User: The target is a GAF domain-containing protein from Lactobacillaceae.

Target sequence: MTPIDSLLPAQLAALSEGETNPITIMANASALLFHALDAVNWAGVYLFSARTGTLDLGPFNGEVACTHIEPGKGVVGTAYAKNQALRVPDVHQFAGHIACDAASNAEIVLPLRHAGQVFGILDIDSTTFDRFSEADEQVLGKFADCLADSLDAATLAKVY

Starting minibinder: MTPAEKRERTYRFILRESISKYRRADRILRTGKGTREEAEKLMRSGHIDYLVAQHVLRKIRAAQ

The predicted pose of the binder on its target:
Amino acid sequence: MTPIDSLLPAQLAALSEGETNPITIMANASALLFHALDAVNWAGVYLFSARTGTLDLGPFNGEVACTHIEPGKGVVGTAYAKNQALRVPDVHQFAGHIACDAASNAEIVLPLRHAGQVFGILDIDSTTFDRFSEADEQVLGKFADCLADSLDAATLAKVY
Amino acid sequence: MTPAEKRERTYRFILRESISKYRRADRILRTGKGTREEAEKLMRSGHIDYLVAQHVLRKIRAAQ
Repeated sequence: MTPIDSLLPAQLAALSEGETNPITIMANASALLFHALDAVNWAGVYLFSARTGTLDLGPFNGEVACTHIEPGKGVVGTAYAKNQALRVPDVHQFAGHIACDAASNAEIVLPLRHAGQVFGILDIDSTTFDRFSEADEQVLGKFADCLADSLDAATLAKVY
Repeated sequence: MTPAEKRERTYRFILRESISKYRRADRILRTGKGTREEAEKLMRSGHIDYLVAQHVLRKIRAAQ
């Protein structure tokens, strides 16, 4: 398995520089991850909505997906509730897993934070078990931080 | 550093990474030290770098 390119966060920063539309930023972040990473079948964002109390589907690449995820449910909901990245080598052994795409075998989720408060989750699935290493998590964590820094919470609330 | 100077540095950096990956892929194909699959992955990764660099170049040109 090819290591994740450590250039990814810099690529995102370059794409996002000067961009004010959060949907544009998330759409390109998803496209970049989906095409740059080996064996990835889904890459996208879930955003917390105070209106619904759920994590709602944002921009993504992959097959159609779950549209609303409750905090504490599944890998995405658990990462949100714990404010913690989760690297899941086998989603089928994760208690309370939500099987949005049956082809997914591994998953990594990274909180998107503003001032320490999680407002969304970057979600990446693979058809390969144990796809994501600790080193991969570090690169993707920097990517998630870059993505979160590029998103203005006030502007995001106007669009979302 | 000004936004224009940052964009120019970013463009040069990412373009250099793209060129490096294409050169490595070409070396694999010419020497046989590596696999065709490795060379193809490098070319794909280099192409992504190229597309990002072109995106930055468009920002540079739009500001002139």

Every structure and every change in binding discussed here is a computational estimate rather than a measurement.

Binder Val52, in helix 2, rests against target Gln11 and Leu15. Does the Val52Trp variant lose predicted affinity?

Reply: Yes, a great deal, and the variant cannot be placed on the target with confidence. Tryptophan is probably too bulky for the space valine fills. The starting design remains the parent, on which variants are built.

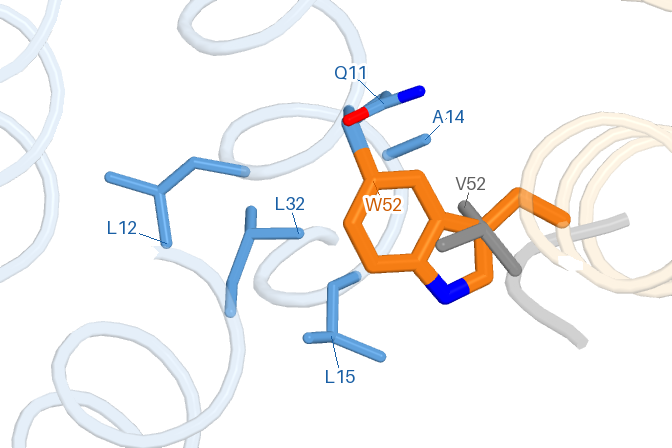
Val52Trp near target Gln11 and Leu15, with the old side chain gray, the new one orange and target residues blue. These views use one predicted model apiece and draw its polar contacts as dashes; only those that persist from model to model count as bonds in the text.

User: Binder Ser45, also in helix 2, only grazes target Asp5. Is Ser45Leu predicted to strengthen or weaken binding?

Reply: It is predicted to strengthen it greatly. Leu45 settles against target Ala36, likely burying nonpolar surface that the small, polar serine leaves uncovered. This variant becomes the parent.

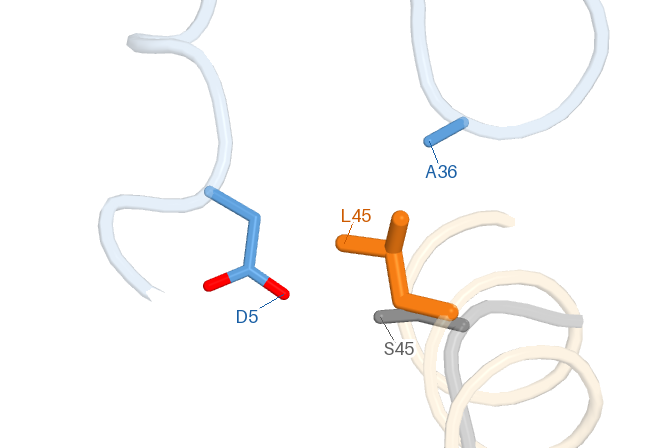
Ser45Leu with target Asp5 and Ala36.

User: Binder Arg7 forms a salt bridge with target Glu17, while Leu45 and His55 touch target Ala36 and Leu15, respectively. Is combining Arg7Gln, Leu45Met and His55Phe likely to hurt the interaction?

Reply: Yes, it is predicted to hurt, so the parent stays. Gln7 has no lasting contact, Met45 lies against target Asp5, and Phe55 still meets Leu15. Binder Arg44 and Lys59 also lose hydrogen bonds to the target backbone, and Lys59 its salt bridge. These lost polar contacts may explain the decline, but no single mutation can be blamed.

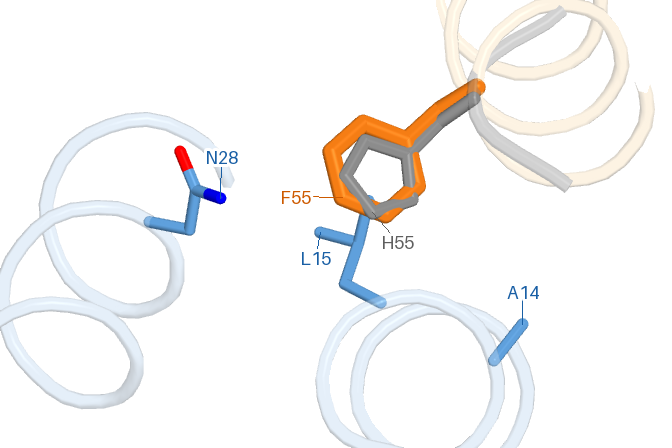
His55Phe with target Ala14, Leu15 and Asn28.

User: Binder Lys59 hydrogen-bonds to the backbone of target Ala14, Leu15 and Glu17, and pairs with that glutamate's charge. Would Lys59Glu hurt the binder's modelled grip?

Reply: Yes, predicted binding weakens, and the parent is kept. Glu59 makes no stable contact, and binder Lys6 replaces Arg7 as the partner of target Glu17. Glutamate cannot donate lysine's hydrogen bonds and is probably repelled by this acidic loop.

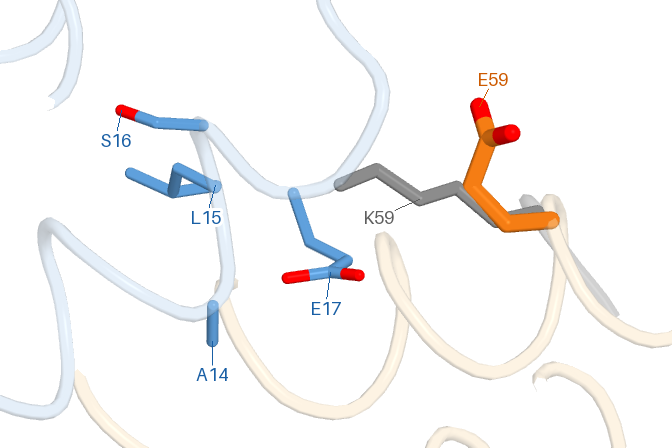
Lys59Glu with target Ala14, Leu15 and Glu17.

User: Binder Arg44 hydrogen-bonds to the backbone of target His35 and Ala36 and forms a salt bridge with Asp38. If we introduce Arg44Phe, should we expect improvement?

Reply: No, expect a steep decline. Phe44 leans on target His35, which apparently cannot make up for losing both the hydrogen bonds and the charge pairing. The parent keeps Arg44.

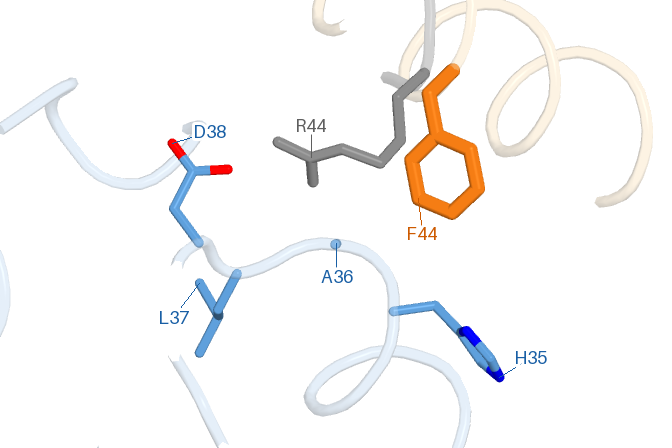
Arg44Phe with target His35, Ala36 and Asp38.

User: Binder Leu45 touches target Ala36, His55 touches target Leu15, and Lys59 holds the target backbone around Glu17. Claim: a variant with Leu45Lys, His55Val and Lys59Met is predicted to bind about as well as the parent. True or false?

Reply: False; it is predicted to bind far worse and is set aside. Lys45 pairs with target Asp38, Val55 stays on Leu15, and Met59 only brushes Ala14 and Leu15. Binder Ile14 and Val56 gain contacts, but Arg44 loses its hydrogen bond to target His35. Giving up the leucine's packing and the lysine's hydrogen bonds plausibly outweighs the gains, though the effects cannot be separated.

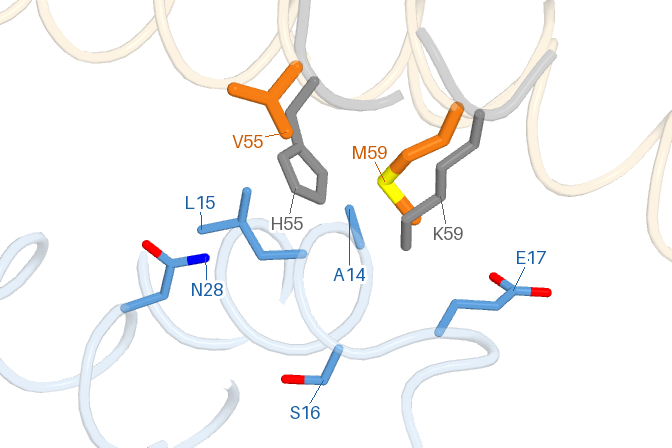
Lys59Met and His55Val with target Ala14, Leu15 and Glu17.

User: Binder Val52 sits against target Gln11 and Leu15. Does the Val52Ala variant lose predicted affinity?

Reply: Yes, the predicted loss is large, and no reliable bound arrangement emerges. Alanine probably leaves a gap. Since tryptophan also fares badly, the site seems to need a side chain near valine's size. Val52 stays.

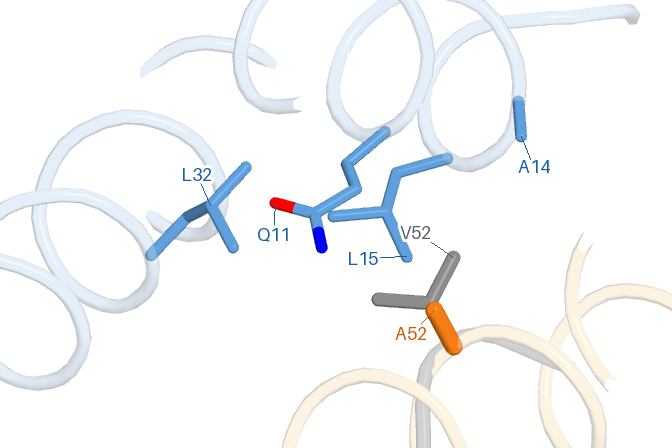
Val52Ala laid onto the parent's pose, with target Gln11, Leu15 and Leu32.

User: The binder's own Glu17, in helix 1, lies against target Leu7. Is Glu17Arg predicted to strengthen or weaken binding?

Reply: It is predicted to weaken it sharply, so the parent stands. Arg17 keeps the Leu7 contact and gains a salt bridge to target Asp5. However, binder Lys21 loses its own bridge to Asp5, and Val52 loses contact with target Gln11. The arginine may simply displace an existing partner while disturbing nearby packing.

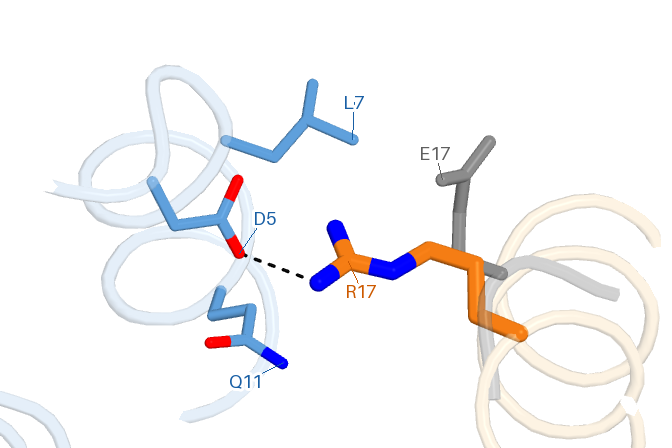
Binder Glu17Arg with target Asp5, Leu7 and Gln11.

User: Binder Leu45 rests on target Ala36. Could you tell me whether Leu45Phe is likely to hurt the interaction?

Reply: Yes, it is predicted to hurt badly, and Leu45 is retained. Phe45 still touches target Ala36, so the contacts alone do not explain the drop. A broad, rigid ring may fit less well than leucine's branched chain.

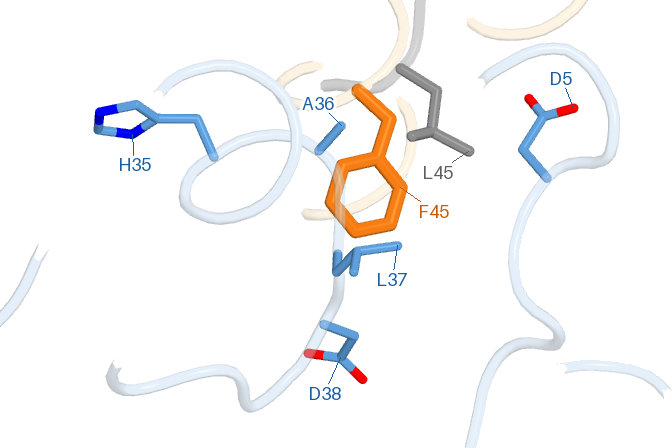
Leu45Phe with target Asp5, Ala36 and Asp38.

User: Binder Ile14, in helix 1, scarcely reaches target Ala14. Would Ile14Phe hurt the binder's modelled grip?

Reply: No, it is predicted to improve it. Phe14 spreads across target Ala10, Gln11 and Ala14, where the small alanines likely leave room for a ring to lie against the helix. This variant, carrying Leu45 and Phe14, becomes the parent.

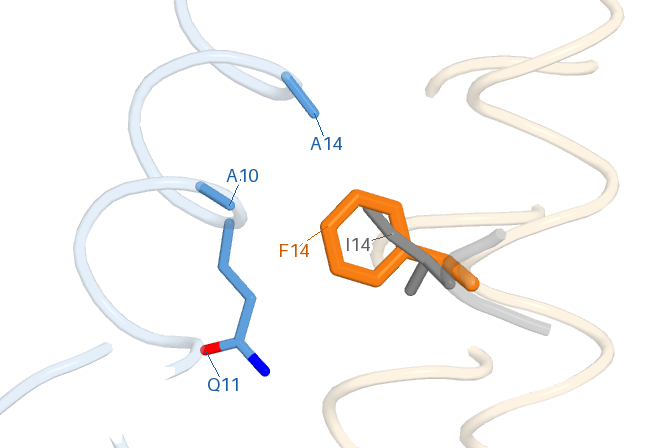
Ile14Phe with target Ala10, Gln11 and Ala14.

User: Binder Phe14 now covers that patch, Lys41 contacts target Thr2 and Asp38, and Lys59 bonds to target Ala14, Leu15 and Glu17. If we introduce Phe14Val, Lys41Arg and Lys59Arg, should we expect improvement?

Reply: No, expect a large decline, leaving the parent unchanged. Val14 has no persistent contact. Arg41 keeps the lysine's partners and adds a hydrogen bond to the backbone of target Pro3, while Arg59 bonds to target Glu17 and Gly18. Losing the ring is a plausible cause, though this variant does not isolate it.

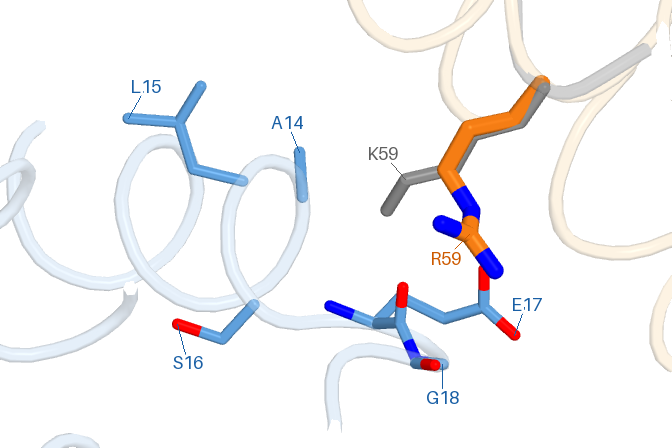
Lys59Arg with target Leu15, Glu17 and Gly18.

User: Binder Ile48 sits on target His35 and Ala36, while His55 and Lys59 both hydrogen-bond to the target backbone at or near Leu15. Claim: combining Ile48Ala, His55Asn and Lys59Leu leaves predicted binding about the same. True or false?

Reply: False; predicted binding is much worse, and the parent stays. The variant has no trustworthy placement from which to read contacts. Trimming a nonpolar side chain while removing hydrogen bonds may loosen helix 2 in several places at once.

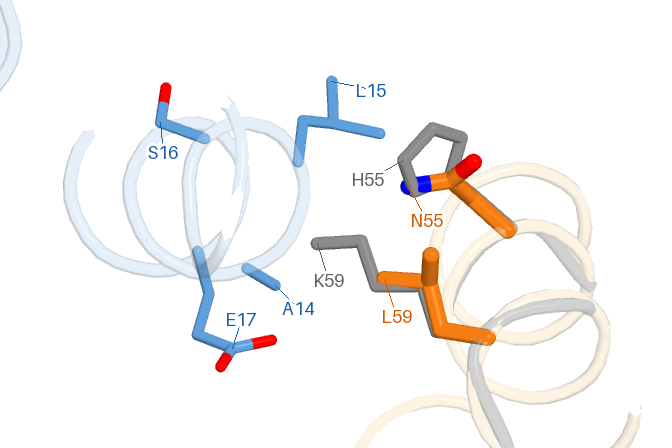
Lys59Leu and His55Asn laid onto the parent's pose, with target Ala14, Leu15 and Glu17.

User: Binder Lys41 and Arg44 both form salt bridges with target Asp38, and His55 touches target Leu15 and bonds to its backbone. Does a variant with Lys41Arg, Arg44Asn and His55Ala lose predicted affinity?

Reply: No, it gains predicted affinity, and all three mutations pass into the parent. Arg41 keeps target Thr2 and Asp38 and adds a hydrogen bond to the Pro3 backbone. Asn44 gives up the salt bridge but still bonds to the backbone of target His35. Ala55 hardly meets Leu15, and binder Lys59 loses its salt bridge. The added hydrogen bond or less crowding of positive charge may help, but no mutation earns the credit alone.

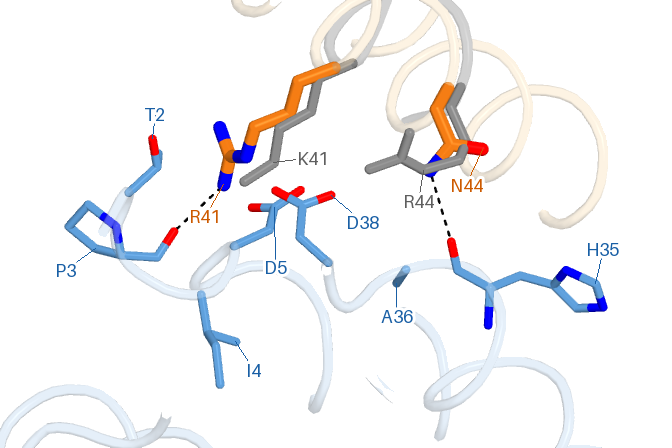
Lys41Arg and Arg44Asn with target Thr2, Pro3, His35 and Asp38.

User: In this parent, binder Phe14 still covers target Ala10, Gln11 and Ala14. Is Phe14Val alone predicted to strengthen or weaken binding?

Reply: It is predicted to weaken it greatly, so Phe14 stays. Val14 seems too short to hold the patch, and binder Asp49 now sits near the like charge of target Asp5. This supports the ring's loss as a cause of the earlier decline involving Phe14Val.

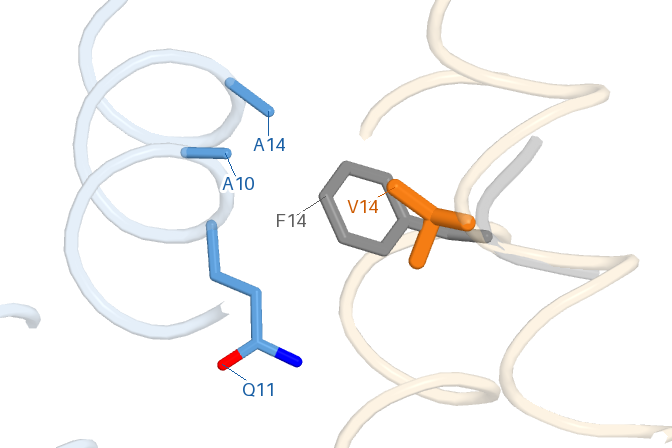
Phe14Val with target Ala10, Gln11 and Ala14.

User: Is Phe14Asp, replacing the same ring on the same patch, likely to hurt the interaction?

Reply: Yes, the predicted damage is severe, and the parent is kept. Asp14 hydrogen-bonds to target Gln11, but binder Lys21 loses its salt bridge to target Asp5, among other shifts. A polar bond probably cannot repay the cost of placing a charge on a largely nonpolar surface.

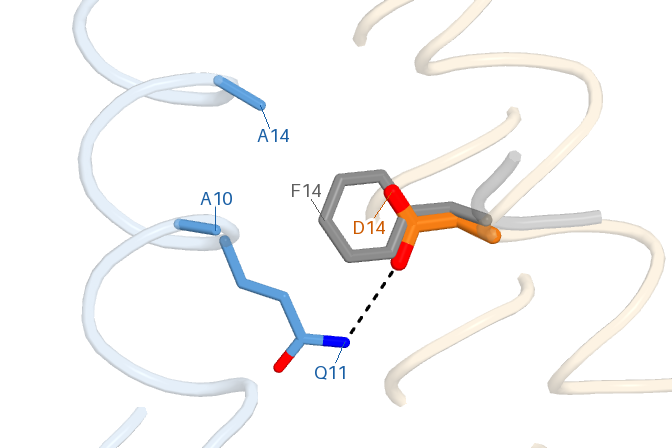
Phe14Asp with target Ala10, Gln11 and Ala14.

User: Besides Phe14 on that patch, the binder has Asp49 bonded to target Gln11 and Lys59 to the backbone of target Ala14, Leu15 and Glu17. Would Phe14Ile, Asp49Thr and Lys59Arg together hurt its modelled grip?

Reply: Yes, predicted binding weakens, so none carries forward. Ile14 only skims the target alanines, Thr49 preserves the Gln11 bond, and Arg59 bonds only to Leu15. Binder Thr10 and Val56 pick up target Ala14, apparently too little to offset the missing ring and backbone bonds, though each mutation's share is unclear.

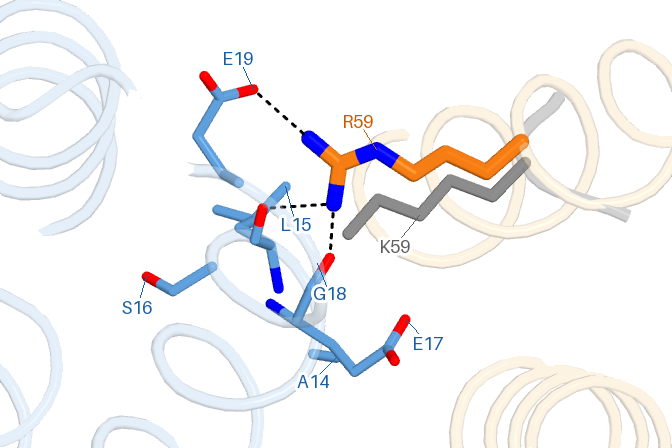
Lys59Arg with target Ala14, Leu15 and Glu17.

User: Binder Arg7 lies along target Glu17 and forms a salt bridge with it. If we introduce Arg7Asn, should we expect improvement?

Reply: No, expect a decline. Asn7 makes only glancing contact with that glutamate, probably because it lacks both arginine's reach and its charge. Arg7 stays.

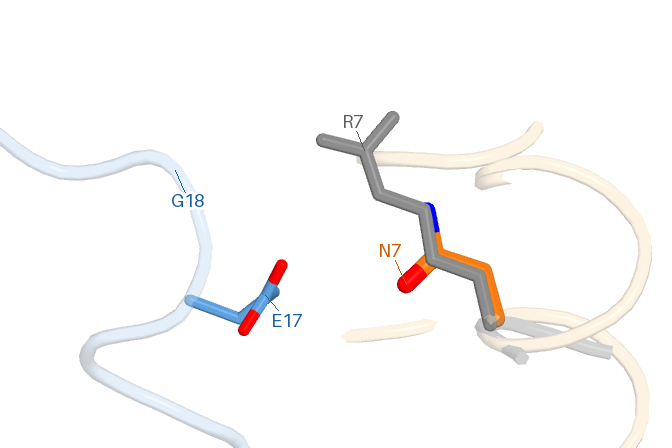
Arg7Asn with target Glu17 and Gly18.

User: Binder Arg7 pairs with target Glu17, Ile48 touches target His35 and Ala36, and Val52 touches target Gln11 and Leu15. Claim: a variant with Arg7Glu, Ile48Val and Val52Ile matches the parent in predicted binding. True or false?

Reply: False; it is predicted to bind far worse and is not kept. Glu7 loses the salt bridge, Val48 retains only target Ala36, and Ile52 keeps valine's partners. Binder Leu45 also comes away from Ala36. Charge repulsion and looser packing may both contribute.

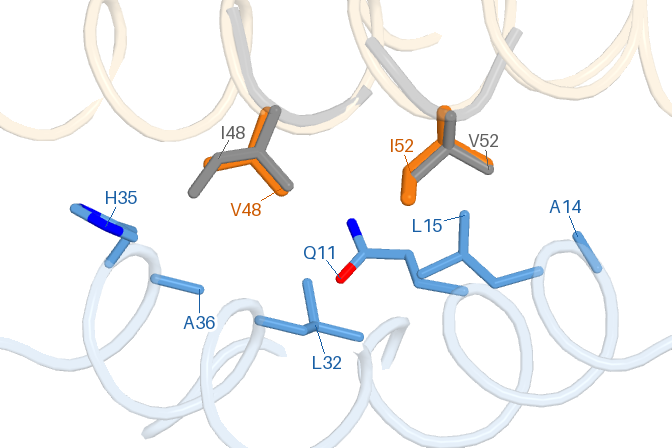
Ile48Val and Val52Ile with target Gln11, Leu15, His35 and Ala36.

User: Which design ranks best overall, and what does this target want from a binder?

Reply: The best carries Ile14Phe, Lys41Arg, Arg44Asn, Ser45Leu and His55Ala. It is predicted to bind far better than the starting design, with a confidently modelled interface.

Its sequence: MTPAEKRERTYRFFLRESISKYRRADRILRTGKGTREEAERLMNLGHIDYLVAQAVLRKIRAAQ

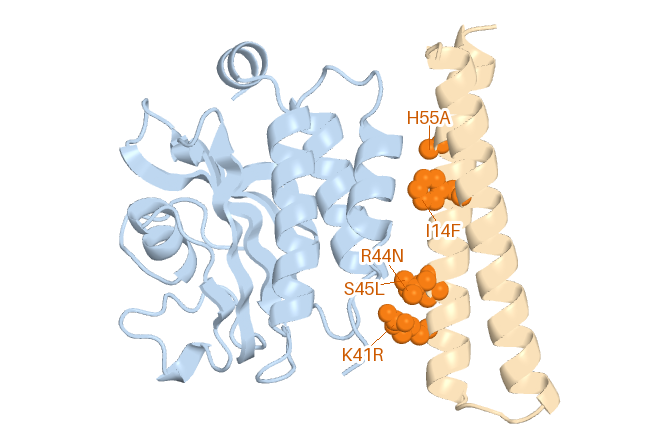
The whole final complex, with the target pale blue, the binder pale orange and side chains that differ from the start as orange spheres.

The predictions favor closely fitted nonpolar side chains against the target's helices: binder Phe14 on target Ala10, Gln11 and Ala14, Leu45 on target Ala36, and Val52 on target Gln11 and Leu15. Binder Ile48, on target His35 and Ala36, probably belongs with them, though it changes only alongside other mutations.

Around that core, they favor positive charges and hydrogen-bond donors facing the target's acidic loops and exposed backbone. Binder Arg7, Lys21 and Arg41 pair with target Glu17, Asp5 and Asp38, respectively, while binder Asn44 and Lys59 bond to the backbone. Binder position 55 can be small, at least alongside Arg41 and Asn44.

On the binder, the predictions argue against a short or acidic residue at 14, phenylalanine at 44 or 45, anything much larger or smaller than valine at 52, removing the positive charge at 7, and reversing the charge at 17 or 59.